Shaping a nanobody against Mini-ribonuclease 3

A proline set in a helix, right beside a glutamate, marks this site on Mini-ribonuclease 3 from Bacillota. All structures and binding effects here are computed rather than measured, and may be mistaken.

Target sequence: MRTYSPITLAFVGDAVYELLVRQYIAQHMNAPANKLHLKAVERVCCTFQSQAFARIEPVLTQEEADVFRRGRNSSTQRVPKHAKPVEYRRATGVEALFGYLYLKGDNQRIEELFARMMEDEGKTDSDSAQEKDNAQSHE

Starting nanobody: QLQLVESGGGLVQAGGSLRLSCTASGSTYRMGWFRQGPGKEREFVAVIKLDDGKLYYVDSVKGRFTISRDNAKNTLYLQMNSLKSEDTAVYYCAASDNSDTYGYPYWGKGTRVTVSS

Modelled complex:
Amino acid sequence: MRTYSPITLAFVGDAVYELLVRQYIAQHMNAPANKLHLKAVERVCCTFQSQAFARIEPVLTQEEADVFRRGRNSSTQRVPKHAKPVEYRRATGVEALFGYLYLKGDNQRIEELFARMMEDEGKTDSDSAQEKDNAQSHE
Amino acid sequence: QLQLVESGGGLVQAGGSLRLSCTASGSTYRMGWFRQGPGKEREFVAVIKLDDGKLYYVDSVKGRFTISRDNAKNTLYLQMNSLKSEDTAVYYCAASDNSDTYGYPYWGKGTRVTVSS
């Protein structure tokens, strides 16, 4: 597998992530064409990507976390005026991660991570009844 | 330097159970189990965030594996039930000691789990 710069990974990942969003909307939503566009914009914006990253961050492998970090840390000369710098950099990290997974051909991992990003905020696996073993205690 | 000490791996027949343990030498923000099966890349299995108690499982183990923690003993557990041959792997305990670090800087040596049919 070729080694790509973080900027190149984010370049590819921007398209990959947008395709996944549009595919998701087409598969799960029945709406007029202009409303499909609005739903896509909601999910590709830096704020959404940054917030949704919190849902995948705990489950990343070391390699995936490193790719995200390199993408987040890649320099841009300027953050768009209406974007928060932290959110913009996190969004770039997300795009680098999806670009990386796409270029290595790991479609199963792409689907797993993307599905977690599209889940409702706050939903976790904590609802499992088996998590209450007698060894569990709070801080 | 945070250290992680694992135990509990072994050979078990399909349908059986094992309990893995991992004791941490210091404070942790997030702890979890990862595994690497023969010829496969390392994958996440289960993670607990210690600040809010949220749990995460890979889909293939939901309902069969339970992650838990004993804060008094600073010990992480993985109860593995209804084991399948696909669960055969080296299981690694991993941890992060702060929220600003992405990924898991600290790893145990791993413990081998073999599930025979």
């Amino acid at each position: 597998m070729r080694t790509y710069s973080p900027i190149t990974l984010a370049f590819v990942g921007d398209a990959v992530y947008e395709l996944l969003v549009r595919q998701y909307i087409a598969q799960h939503m029945n709406a007029p064409a202009n409303k499909l566009h609005l739903k896509a914009v909601e999910r590709v914006c830096c704020t959404f990507q940054s917030q949704a990253f919190a849902r995948i961050e705990p489950v990343l492998t070391q390699e995936e976390a490193d790719v995200f970090r390199r993408g987040r840390n890649s320099s841009t000369q300027r953050v768009p005026k209406h974007a928060k710098p932290v959110e913009y950099r996190r969004a770039t990290g997300v795009e680098a991660l999806f670009g990386y997974l796409y270029l290595k051909g790991d479609n199963q991992r792409i689907e797993e991570l993307f599905a977690r990003m599209m889940e409702d905020e706050g939903k976790t696996d904590s609802d499992s009844a088996q998590e209450k073993d007698n060894a569990q205690s709070h801080e | 330097q945070l250290q992680l000490v694992e135990s509990g791996g072994g050979l078990v027949q399909a349908g059986g159970s094992l309990r893995l343990s991992c004791t941490a030498s210091g404070s942790t923000y997030r702890m979890g189990w990862f595994r690497q099966g023969p010829g496969k890349e390392r994958e996440f299995v289960a993670v607990i965030k210690l600040d809010d108690g949220k749990l995460y499982y890979v889909d293939s183990v939901k309902g069969r594996f339970t992650i838990s923690r004993d804060n008094a003993k600073n010990t992480l557990y993985l109860q593995m039930n209804s084991l399948k041959s696909e669960d055969t792997a080296v299981y690694y305990c991993a941890a992060s000691d702060n929220s600003d670090t992405y990924g898991y800087p600290y790893w145990g040596k791993g413990t081998r789990v073999t599930v025979s049919s």

Numbering runs sequentially along each chain, not by an antibody scheme. Initially, binder Arg30, Val47 and Tyr56 rest against that proline, target Pro58, and Arg30 forms a salt bridge with target Glu57. Every substitution is made in the binder, starting from the baseline, the best design so far.

Suppose we change tyrosine 102 to threonine: what happens to binding? Predicted binding increases, and this variant becomes the baseline. The tyrosine lies against target Phe53, Glu57, Phe68 and Arg72. In a shifted pose, threonine hydrogen-bonds to target Glu57, touches Ala65, Phe68 and Arg69, and makes a backbone hydrogen bond to Arg69. A compact side chain may let the loop settle closer to these helices.

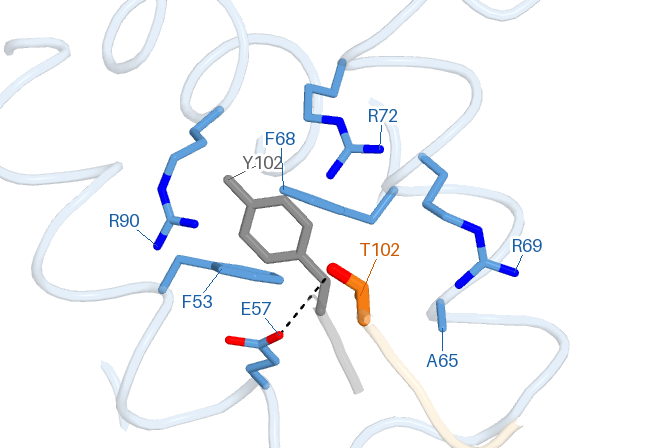
Tyrosine 102 (gray) to threonine (orange), with target residues including Phe53, Glu57, Phe68 and Arg69 in blue. Dashes in these pictures mark polar contacts in a single prediction; the description keeps to bonds found in a majority of the models.

What is the verdict on threonine 102 to phenylalanine? Strongly detrimental to predicted binding, so threonine stays. No reliable pose emerges, but a rigid ring plausibly fits poorly where threonine nestles against target Ala65 and Phe68.

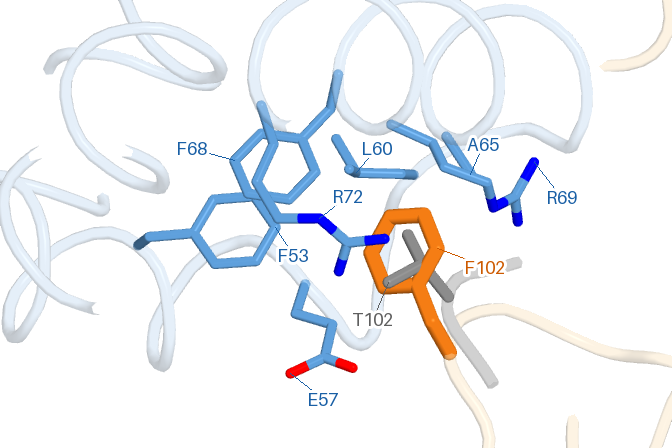
Threonine 102 to phenylalanine, with target Phe53, Ala65 and Phe68.

Does changing aspartate 52 to asparagine and lysine 54 to tyrosine make the association less stable? Yes, it is predicted to be far less stable, and the baseline holds. Neither original residue has a steady target partner and the variant cannot be placed with confidence, so contacts do not explain the loss.

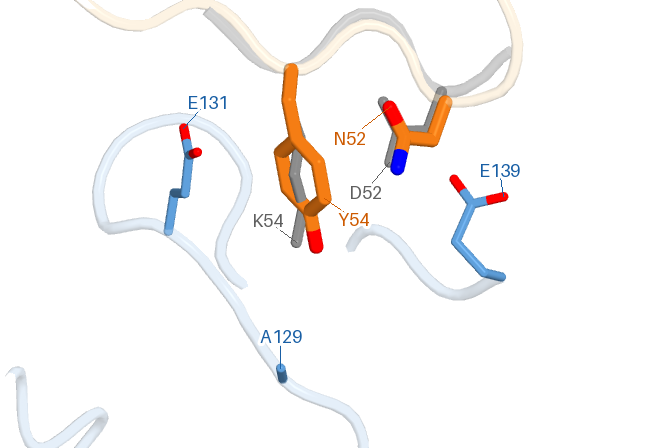
Aspartate 52 to asparagine and lysine 54 to tyrosine, overlaid on the earlier pose, with target Ala129, Glu131 and Glu139.

How would you judge tyrosine 29 to arginine together with valine 47 to alanine? Favourably: modelled binding goes up, and both carry forward. Position 29 has no steady contact before or after. Alanine only grazes target Pro58, which valine presses against, but binder Lys49 now meets that proline. The smaller side chain may make room, though neither substitution can be credited alone.

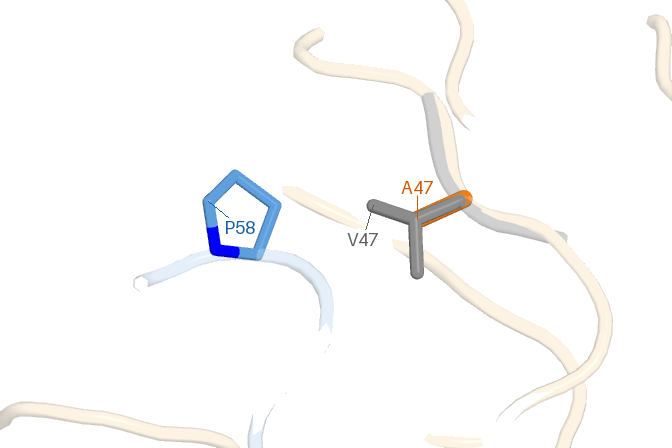
Valine 47 to alanine beside target Pro58, with the old binder overlaid on the new pose.

True or false: changing tyrosine 104 to glutamate leaves binding about equal to the baseline's? False; predicted binding is far worse, and the variant is dropped. Tyrosine both covers target Pro58 and hydrogen-bonds to its backbone. The variant has no dependable pose, perhaps because glutamate offers neither a ring nor a donor for that bond.

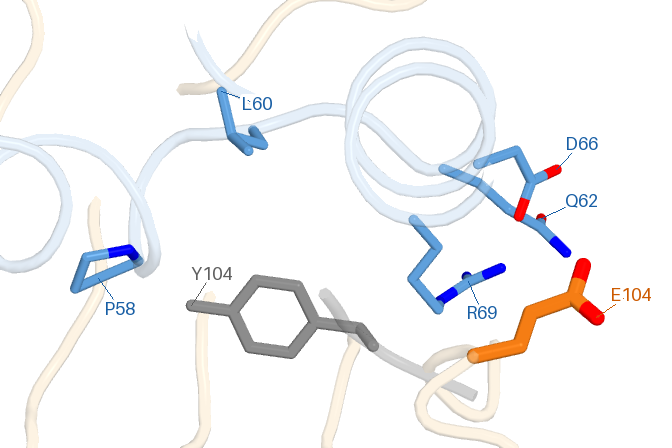
Tyrosine 104 to glutamate, overlaid on the earlier pose, with target Pro58 and Gln62.

Would you expect tyrosine 56 to serine plus threonine 102 to arginine to strengthen, weaken or preserve binding? The pair is predicted to weaken it greatly and is discarded. The pose is uncertain. Serine removes a ring from target Pro58 and Val59, while arginine would bring bulk and positive charge near target Arg69; either could hurt.

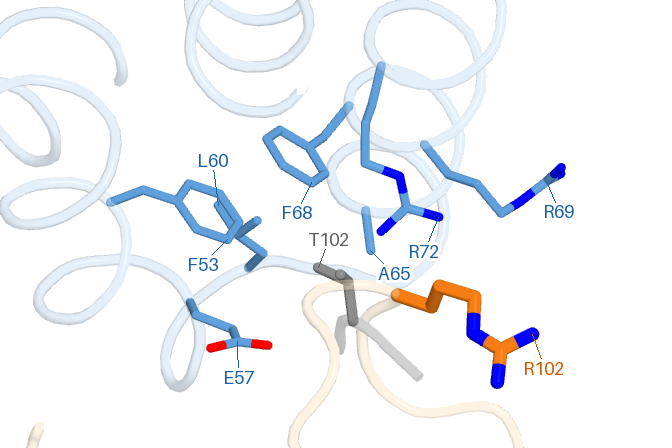
Threonine 102 to arginine, with target Glu57, Arg69 and Arg72.

What happens to binding if we change threonine 102 to tyrosine and proline 105 to aspartate? Computed binding falls sharply, so the baseline stands. The pose shifts, and position 102 keeps target Arg69 and gains a hydrogen bond to Arg72, but leaves Phe53, Ala65 and Phe68. Aspartate, replacing a proline with no steady contact, just brushes target Arg69. The lost nonpolar contact may outweigh these gains.

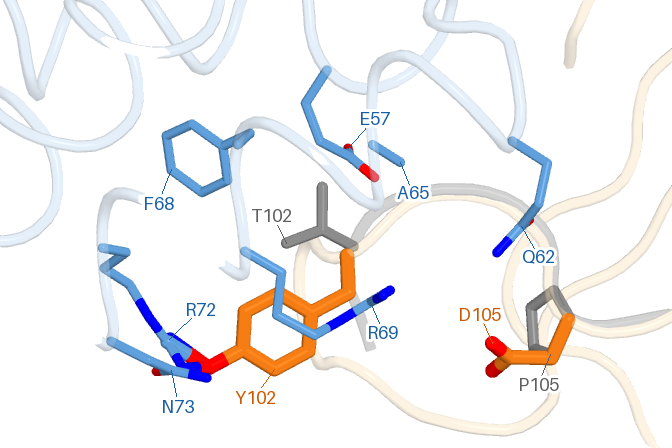
Threonine 102 to tyrosine and proline 105 to aspartate, with target Phe68, Arg69 and Arg72.

Your verdict on leucine 55 to isoleucine with threonine 102 to tyrosine? Very detrimental in the prediction; neither is kept. Position 55 loses its backbone hydrogen bond with target Asp125 and most of its contact with Ser126. Tyrosine reaches target Glu57 and Arg72 but gives up Ala65 and Arg69. Both losses are plausible causes.

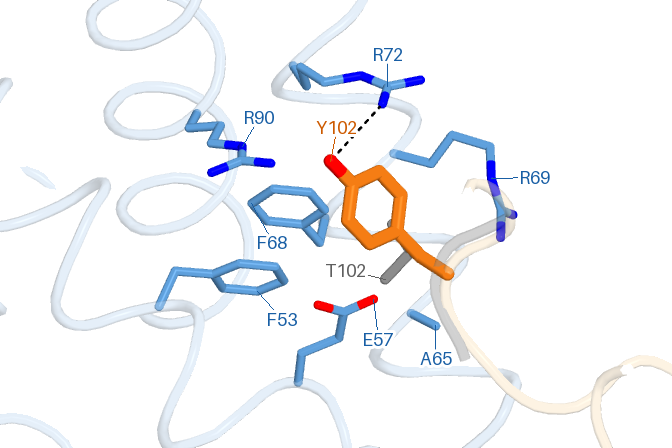
Threonine 102 to tyrosine, with target Phe53, Glu57, Phe68 and Arg72.

Is the complex less stable after changing lysine 54 to arginine and tyrosine 104 to phenylalanine? Yes, its predicted stability drops steeply, and the baseline remains. No trustworthy pose results. Lysine only skims target Gly122 and Thr124, so suspicion falls on the missing tyrosine hydroxyl, which bonds to the backbone of target Pro58, although the pairing prevents proof.

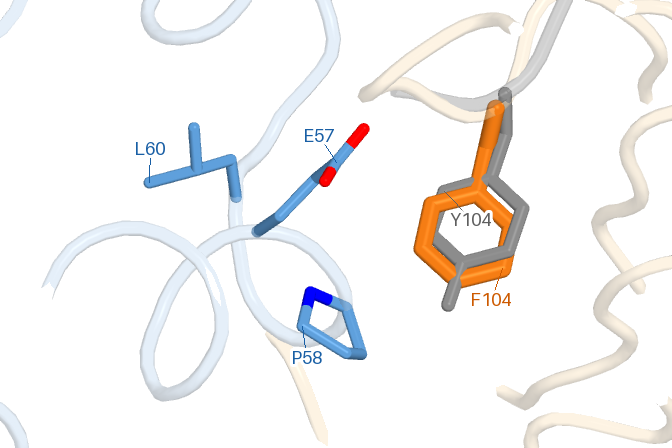
Tyrosine 104 to phenylalanine, overlaid on the earlier pose, with target Glu57, Pro58 and Leu60.

What verdict would you give arginine 30 to methionine with threonine 102 to isoleucine? Favourable; predicted binding rises, and this becomes the baseline. Methionine gives up the salt bridge to target Glu57 but lies against it and Pro58, while binder Arg29 takes over the bridge. Isoleucine contacts target Phe53, Glu57, Ala65 and Phe68 and keeps the backbone bond to Arg69, and binder Gly103 gains a backbone bond to target Glu57. Branched like threonine but more hydrophobic, isoleucine probably suits this patch, though the credit belongs to the pair.

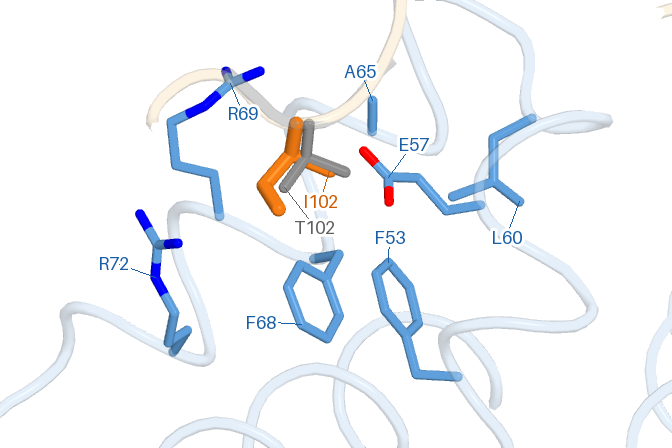
Threonine 102 to isoleucine, with target Phe53, Glu57, Ala65 and Phe68.

True or false: the variant with methionine 30 to tyrosine and tyrosine 56 to lysine binds about as well as the baseline? False; it is predicted to bind far worse and is set aside. The new tyrosine adds a hydrogen bond to target Glu57, but binder Gly103 loses its own. Lysine bonds to the backbone of target Arg55, yet sits near Arg116, which may repel it. Binder positions 49 and 56 both lose target Pro58.

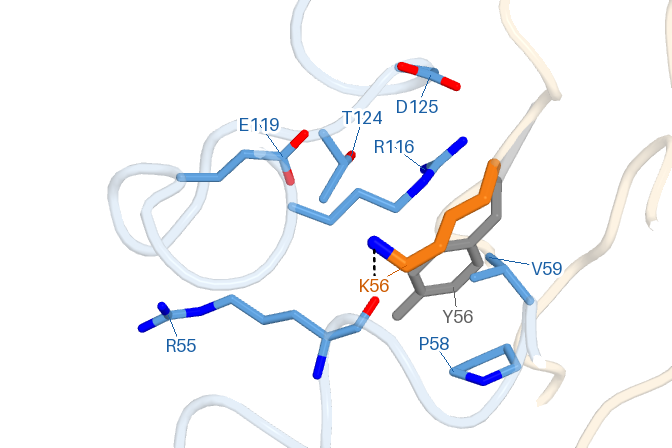
Tyrosine 56 to lysine, with target Arg55, Pro58, Val59 and Arg116.

By your best estimate, do lysine 54 to tyrosine and isoleucine 102 to leucine strengthen, weaken or preserve binding? They greatly weaken modelled binding and are not retained. Lysine by now forms a salt bridge with target Glu121, which tyrosine trades for a hydrogen bond to Arg55. Leucine loses target Glu57, Ala65 and the backbone bond to Arg69. The pose shifts and binder Glu41 parts from target Lys104, so both shape and charge may contribute.

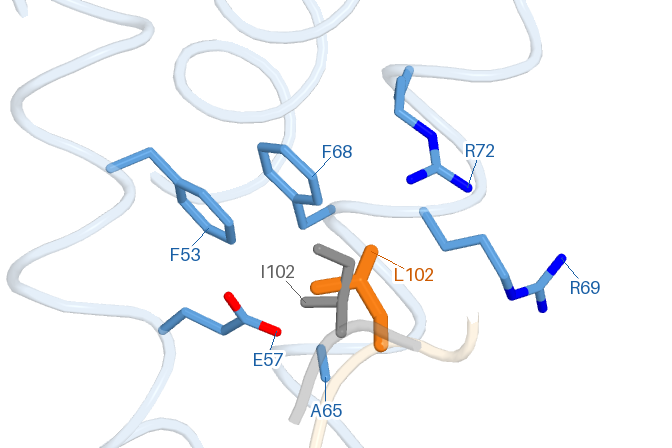
Isoleucine 102 to leucine, with target Phe53, Phe68 and Arg69.

Suppose we change alanine 47 to valine and isoleucine 102 to tyrosine: how does binding respond? It is predicted to decrease steeply, leaving the baseline in place. Valine touches target Pro58 as alanine does. Tyrosine again exchanges target Ala65 and Arg69 for Arg72, while binder Phe34 and Gly103 lose their contacts with target Leu60 and Glu57, respectively. The ring may be displacing the loop.

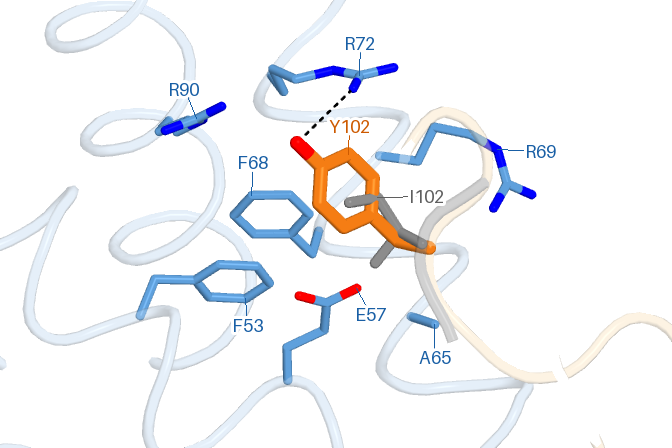
Isoleucine 102 to tyrosine, with target Glu57, Ala65 and Arg72.

What is the verdict on alanine 47 to proline with leucine 55 to phenylalanine? Highly detrimental to expected binding, so both are dropped. The original residues touch target Pro58 and Ser126, respectively, and the variant finds no convincing pose. Proline might distort the binder's strand, or phenylalanine might crowd its neighbours.

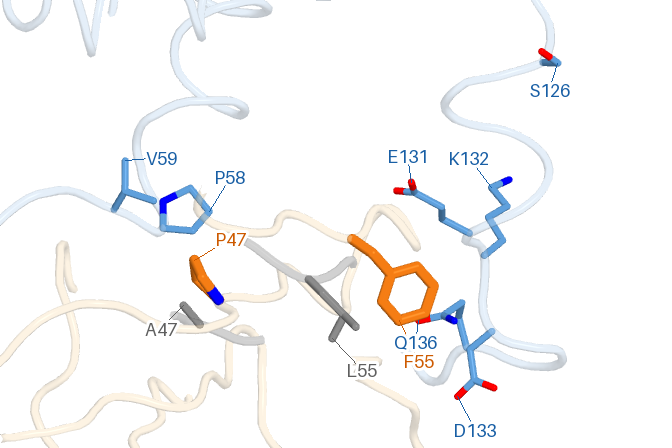
Alanine 47 to proline and leucine 55 to phenylalanine, with target Pro58, Val59 and Ser126.

Do arginine 29 to lysine and tyrosine 104 to glycine destabilize the association? Yes, severely in the prediction, and the baseline is unchanged. The pose is unresolved. Lysine keeps the charge that pairs with target Glu57, whereas glycine removes both ring and hydroxyl from target Pro58, making it the likelier cause.

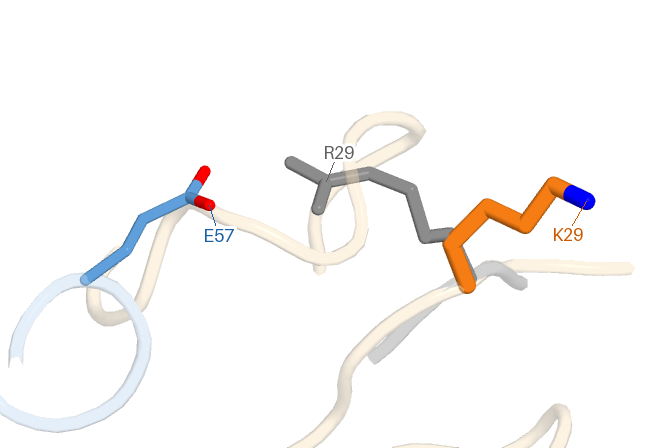
Arginine 29 to lysine, overlaid on the earlier pose, with target Glu57.

How would you judge glycine 103 to leucine? Very unfavourably: predicted binding goes far down, and glycine stays. Its backbone hydrogen-bonds to target Glu57. The variant cannot be placed reliably, but leucine may lack room or disfavour the backbone shape that glycine allows.

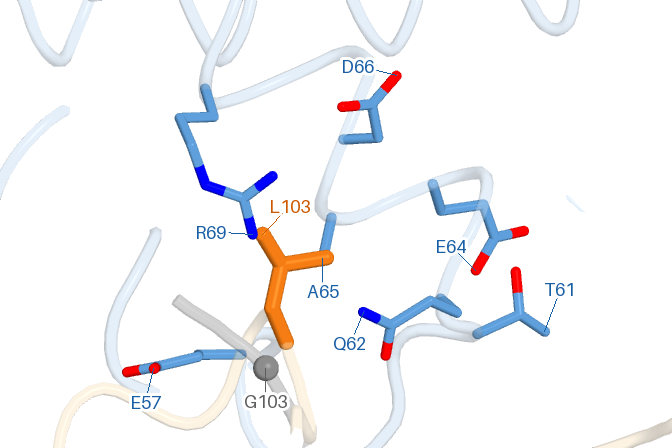
Glycine 103 to leucine, overlaid on the earlier pose, with target Glu57, Gln62 and Ala65.

The best design overall carries Arg29, Met30, Ala47 and Ile102. It has a confidently modelled interface and is predicted to bind far better than the start.

Final sequence: QLQLVESGGGLVQAGGSLRLSCTASGSTRMMGWFRQGPGKEREFVAAIKLDDGKLYYVDSVKGRFTISRDNAKNTLYLQMNSLKSEDTAVYYCAASDNSDTIGYPYWGKGTRVTVSS

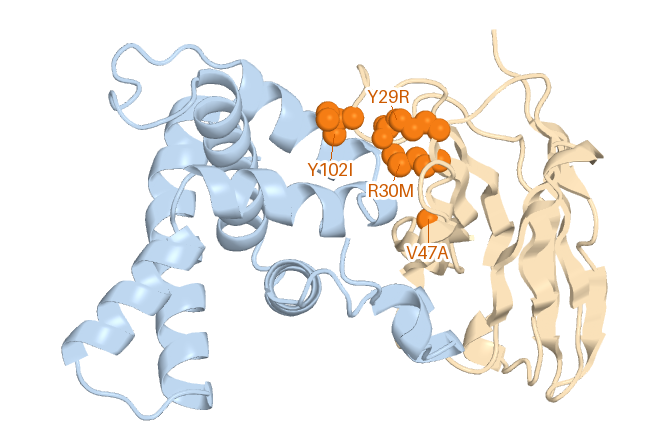
The final complex, with the target pale blue, the binder pale orange and side chains that differ from the start as orange spheres.

Against this target, the predictions favour a compact side chain branched near the backbone at binder position 102, threonine or isoleucine, facing target Phe53, Ala65 and Phe68. They favour glycine at 103 and tyrosines at 56 and 104, which join binder Met30, Ala47 and Lys49 around target Pro58. Complementary charges complete the interface: binder Arg29, Lys54, Lys62 and Glu41 pair with target Glu57, Glu121, Asp125 and Lys104, respectively.

Single substitutions argue against an aromatic ring at binder position 102, bulk at 103 and glutamate at 104. Paired substitutions suggest, less firmly, avoiding leucine at 102, positive charge at 56 or 102, tyrosine at 54, and loss of the hydroxyl at 104.